Engineer: The surface this minibinder covers on its target, a bacterial MaoC family dehydratase, takes in an exposed strand edge and the helices and loops beside it.

The target sequence is: MKESFNFLRRQAEDTYIECYGVDFEDFEVGQVFEHRPGRTFEEGDCHKHALQSLDLTPHLVDRNYARAVRGEKMQVAETYLLSMMAMTTKTFGKVVANLSLTDVVLQPVYAEDTILLESEILGKRESASRPDQGILHVRTRAHNQHGDEVCRFERKFLVYRKGHGPYRAAGY

The 73-residue starting binder is: GRREVTVEITAPLHLNKDMGKLPLLFQAAQDKAQEEFPDLVVEPSGRARIKFPEQSEDNPPKAVTLRPTFILR

How do they meet?

Analyst: The binder's third strand pairs with the backbone of target Leu101, Val104 and Leu106, while its first helix rests against target Glu78 and Thr79. Every structure and outcome here is a computed prediction, untested by experiment.

Engineer: Suppose someone swaps in F26D/K51M/E54D. Is that an upgrade for binding?

Analyst: No, a large predicted downgrade, with no reliable bound arrangement. Originally, binder Phe26 lies against target Glu78 and Thr79, binder Glu54 forms a salt bridge with target Lys156, and binder Lys51 makes little contact. Aspartate at 26 may replace aromatic packing with repulsion from Glu78, though no single mutation can be blamed.

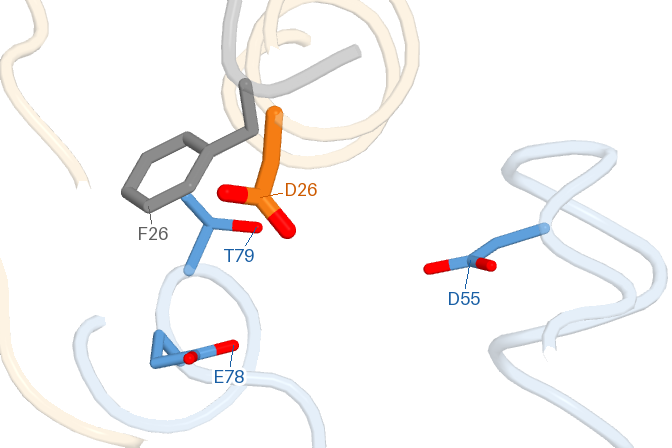
F26D is shown with target Asp55, Glu78 and Thr79, with the old side chain gray, the new one orange and target residues blue. These views use one predicted model apiece and draw its polar contacts as dashes; the text counts only contacts that most of the models share.

Engineer: Could G46L/I50R/K51L cost the binder some of its grip?

Analyst: Yes, the modelled grip loosens sharply, and no convincing complex emerges. Binder Ile50 normally touches target Leu82 and Val104, so arginine would push a charge into a hydrophobic patch. Leucine might also crowd the spot where binder Gly46 skims the target.

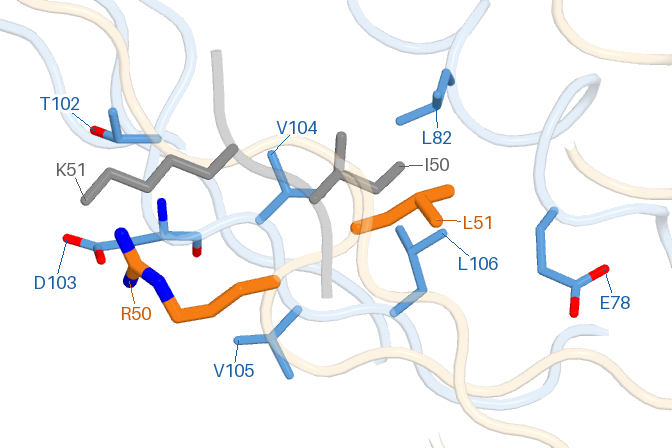
I50R/K51L is overlaid on the earlier pose, near target Glu78, Leu82 and Thr102 through Leu106.

Engineer: Is L15P/E43D/F52L better, worse or the same as the incumbent, our best design so far?

Analyst: Far worse, by prediction, with its placement uncertain. Binder Leu15 covers target Asn98, Ser100 and Leu101, and binder Phe52 meets that same leucine. Binder Glu43 hydrogen-bonds to target Tyr65 and pairs with target Arg70. Aspartate keeps the charge but may lack the reach, while proline could distort the binder's loop.

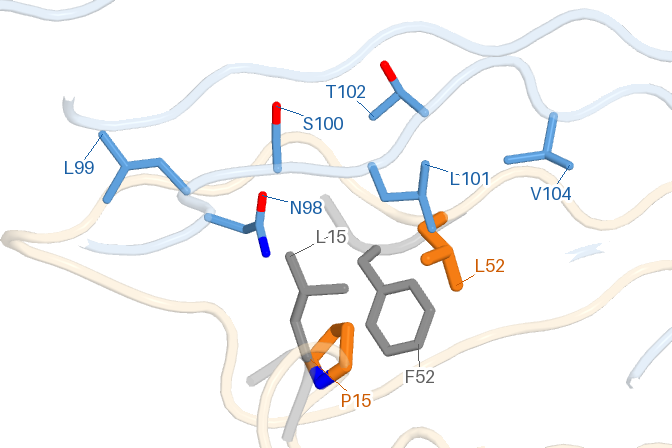
F52L and L15P are overlaid on the earlier pose, beside target Asn98 through Thr102 and Val104.

Engineer: Does F26Y/S45E/I50Y/P61L tend to improve or spoil binding?

Analyst: It is expected to spoil it badly, leaving no dependable structure. Tyrosine may be too bulky for the site of binder Ile50. The variant also alters binder Phe26 in the helix, the lightly engaged Ser45, and Pro61, which rests on target Leu99 and Ser100, so the cause stays open.

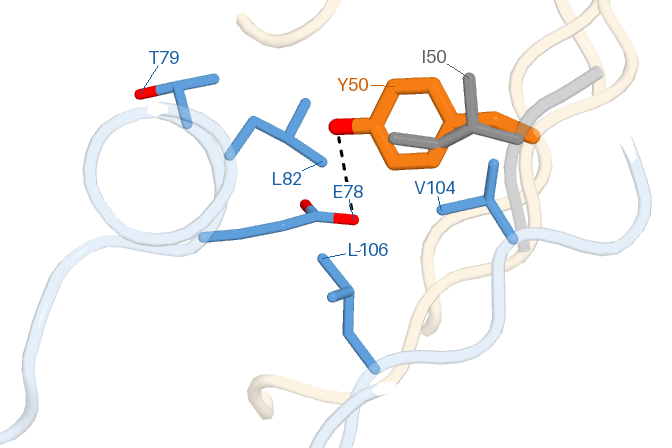
I50Y is shown among target Glu78, Thr79, Leu82, Val104 and Leu106.

Engineer: Would swapping in L22Q/E43Y/R49W/E57F be an upgrade?

Analyst: No, a steep computed downgrade, without a trustworthy pose. Replacing binder Arg49 removes a like charge near target Arg152, but binder Glu43 and Glu57 give up the charges that pair with target Arg70 and Arg125. Those losses plausibly outweigh any relief. Binder position 22 also turns polar near target Leu82.

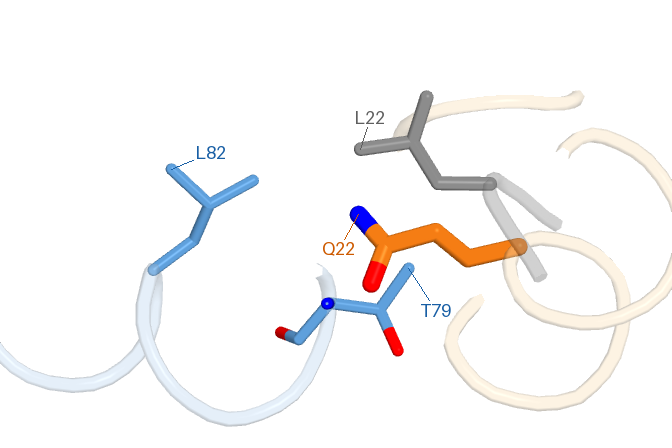
L22Q is overlaid on the earlier pose, next to target Thr79 and Leu82.

Engineer: Could Q27R cost the binder some grip?

Analyst: No, the predicted grip tightens greatly, and this becomes the incumbent. Gln27, in the binder's first helix, has no steady partner, whereas the longer, positive arginine forms a salt bridge with target Asp55. That probably helps, although contacts shift elsewhere too, including a new backbone hydrogen bond from binder Gly46 to target Glu78.

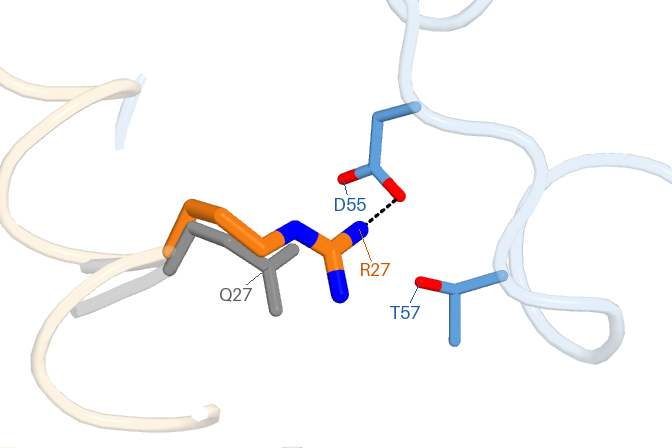
Q27R is shown with target Asp55 and Thr57.

Engineer: Is S56G better, worse or the same as the incumbent?

Analyst: Worse, in the predictions. Either residue in this binder loop only grazes target Leu99. Binder Gln55 gains a backbone hydrogen bond with that leucine, but binder Pro44, Glu57 and Asp58 lose hydrogen bonds to target His59, Ala128 and Ser129, respectively. Glycine's flexibility may let the loop settle differently.

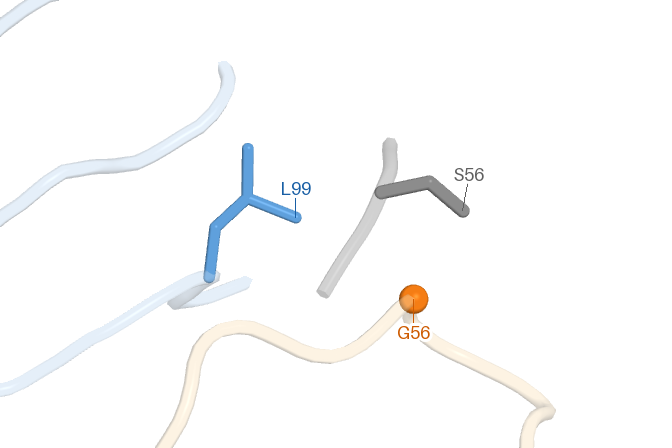
S56G is shown near target Leu99, with the old binder overlaid on the new pose.

Engineer: Does L40A tend to improve or spoil binding?

Analyst: It tends to spoil it, as modelled. Neither leucine nor alanine at this binder loop position steadily touches the target. Binder Pro44 loses its backbone hydrogen bond to target His59, suggesting an indirect effect that the local contacts don't explain.

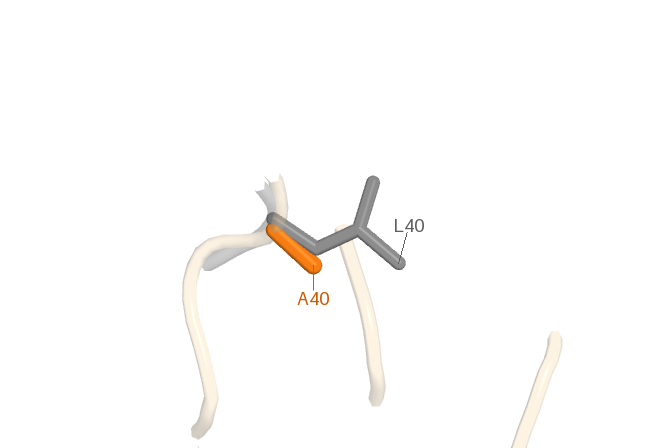
L40A is shown with no target residue close enough to draw.

Engineer: Suppose P23L/F52V/D58Y goes in. Is that an upgrade?

Analyst: No, a large predicted downgrade. Binder Leu23 adds target Ser53 to proline's contact with Thr79, binder Val52 keeps hold of target Leu101, and binder Tyr58 trades a hydrogen bond with target Ser129 for one with Arg130. These look harmless, but binder Glu54 loses packing against target Lys156, and binder Glu57 leaves target Ser127 and Ala128. A displaced loop may contribute.

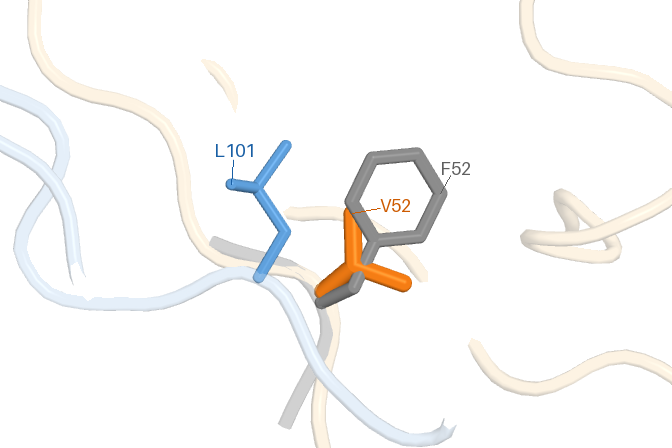
F52V is shown against target Leu101.

Engineer: Could K51N/F52M/S56G weaken the grip?

Analyst: No, the computed grip tightens, making this the incumbent, with Q27R retained. Binder Asn51 settles against target Thr102, which lysine only brushed, and binder Met52 preserves both packing and backbone pairing with target Leu101. Binder Gln55 gains its backbone bond to target Leu99, while binder Arg27 loses its salt bridge. Since S56G alone makes that bond yet fares worse, the benefit probably involves the strand mutations, separately or in combination.

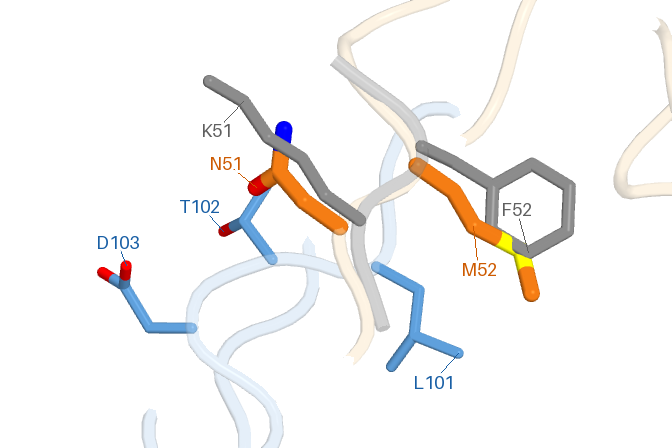
F52M and K51N are shown with target Leu101, Thr102 and Asp103.

Engineer: How does L15F/A48R/Q55E compare with the incumbent: better, worse or the same?

Analyst: Far worse, as predicted. Binder Arg48 keeps alanine's pairing with target Leu106 and adds a salt bridge to target Glu78. However, binder Phe15 shifts from target Leu99 and Ser100 toward Leu101, binder Glu55 loses the backbone bond to Leu99, and binder Asn16 loses its bond to target Asn98. The new salt bridge apparently cannot compensate.

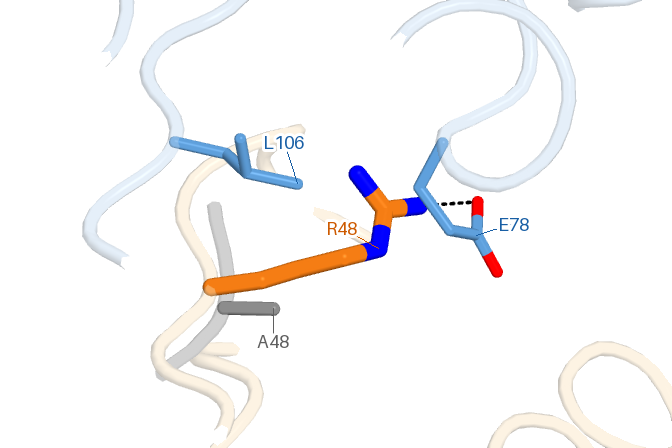
A48R is shown with target Glu78 and Leu106.

Engineer: Is L22F/E43S/G56Q likely to improve or spoil binding?

Analyst: It is predicted to spoil it severely. Binder Phe22 packs against target Thr79 and Leu82, which leucine hardly reached, and binder position 56 stays out of contact. Binder Ser43, though, offers just a hydrogen bond to target Arg70, where glutamate supplied a salt bridge and also engaged target His59 and Tyr65. Losing that network is the likeliest cost.

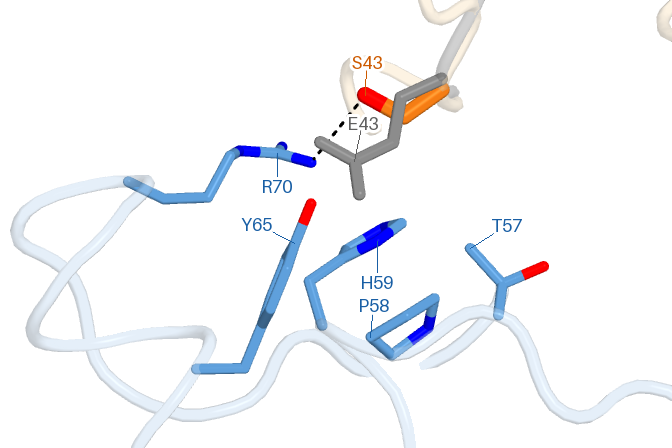
E43S is shown with target Thr57, Pro58, His59, Tyr65 and Arg70.

Engineer: Would E43R/E54R/Q55L/E57K be an upgrade?

Analyst: No, a major downgrade in modelled binding. The incumbent pairs binder Glu43 with target Arg70, binder Glu54 with target Arg125 and Lys156, and binder Glu57 with target Arg130. These bridges all vanish, and the new arginines face positive charges, so repulsion is a reasonable explanation. Binder Leu55 also loses the backbone bond to target Leu99.

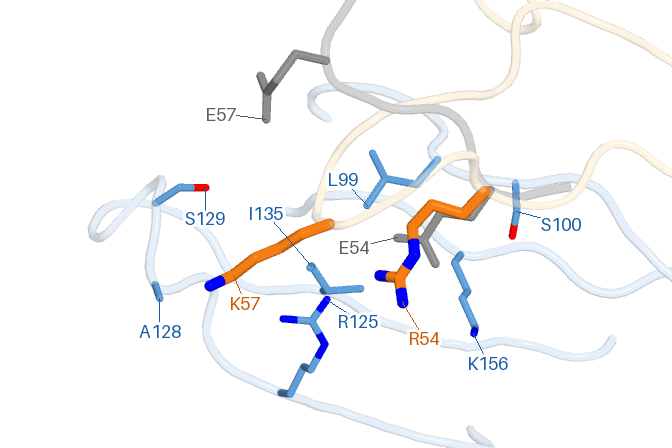
E54R/E57K is shown with target residues including Leu99, Arg125, Ala128 and Lys156.

Engineer: Could E35K/L40A/N59D/I71V cost some grip?

Analyst: No, the expected grip tightens, and this variant becomes the incumbent. Binder positions 35, in the helix, and 40 and 59, in loops, have no steady target contact before or after. In the binder's fourth strand, Val71 touches target Arg70 less than isoleucine did. The contacts don't explain the gain, particularly as L40A alone is unfavorable in an earlier background.

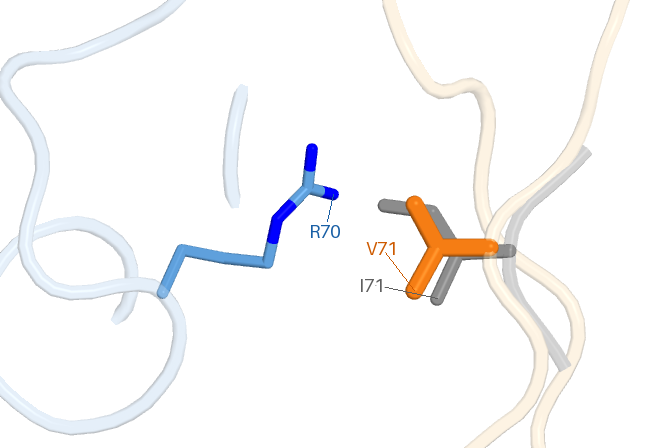
I71V is shown beside target Arg70.

Engineer: Is P23L/G46K/N51V/M52L better, worse or the same?

Analyst: Far worse, by prediction, with no credible docking. In the incumbent, binder Pro23 nestles against target Ser53 and Thr79, and binder Asn51 and Met52 meet target Thr102 and Leu101. Branched replacements may fit those sites poorly, and lysine may not fit where binder Gly46 sits, but their effects can't be separated.

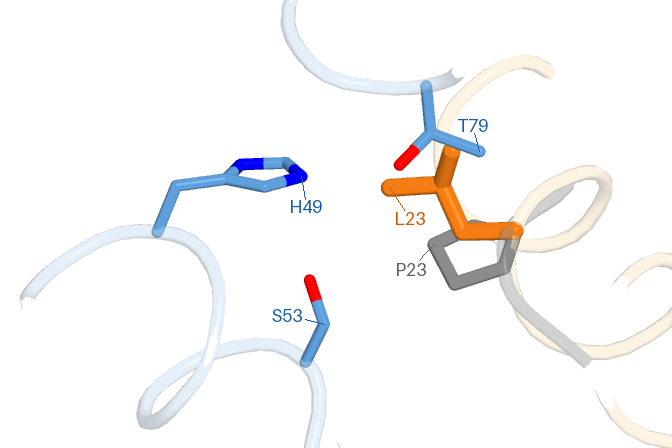
P23L is overlaid on the earlier pose, near target His49, Ser53 and Thr79.

Engineer: Which design comes out best overall?

Analyst: The one carrying Q27R/E35K/L40A/K51N/F52M/S56G/N59D/I71V, predicted to bind far better than the start.

Its sequence is: GRREVTVEITAPLHLNKDMGKLPLLFRAAQDKAQKEFPDAVVEPSGRARINMPEQGEDDPPKAVTLRPTFVLR

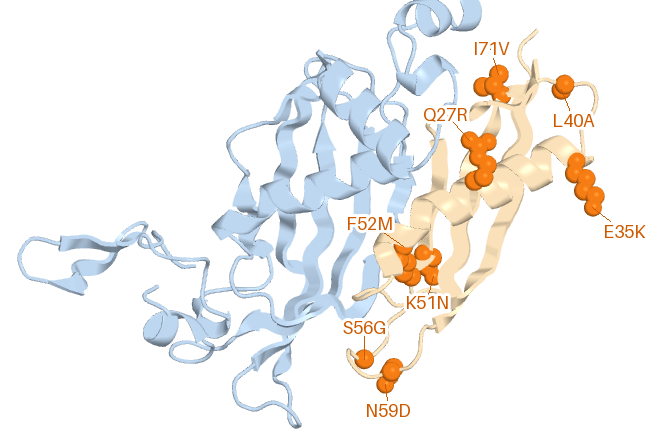
The final complex shows the target in pale blue and the binder in pale orange, with side chains that differ from the start as orange spheres.

Engineer: What does this target want from a binder?

Analyst: The predictions favor a strand whose positions 48, 50 and 52 pair with target Leu106, Val104 and Leu101, with hydrophobic isoleucine at 50 and methionine or phenylalanine at 52. Binder Leu15, Pro23 and Phe26 supply the surrounding packing. Charges should complement the target: binder Arg27, the only individually isolated gain, faces target Asp55, while binder glutamates at 43, 54 and 57 face target Arg70, Arg125, Lys156 and Arg130.

The predictions disfavor variants that shorten, neutralize or reverse those glutamates, enlarge binder Gly46, put charge or bulk at 50, or place leucine or valine at 52, although all these warnings come from combined mutations. They also favor keeping the backbone bond from binder Pro44 to target His59, which several poorer variants lose.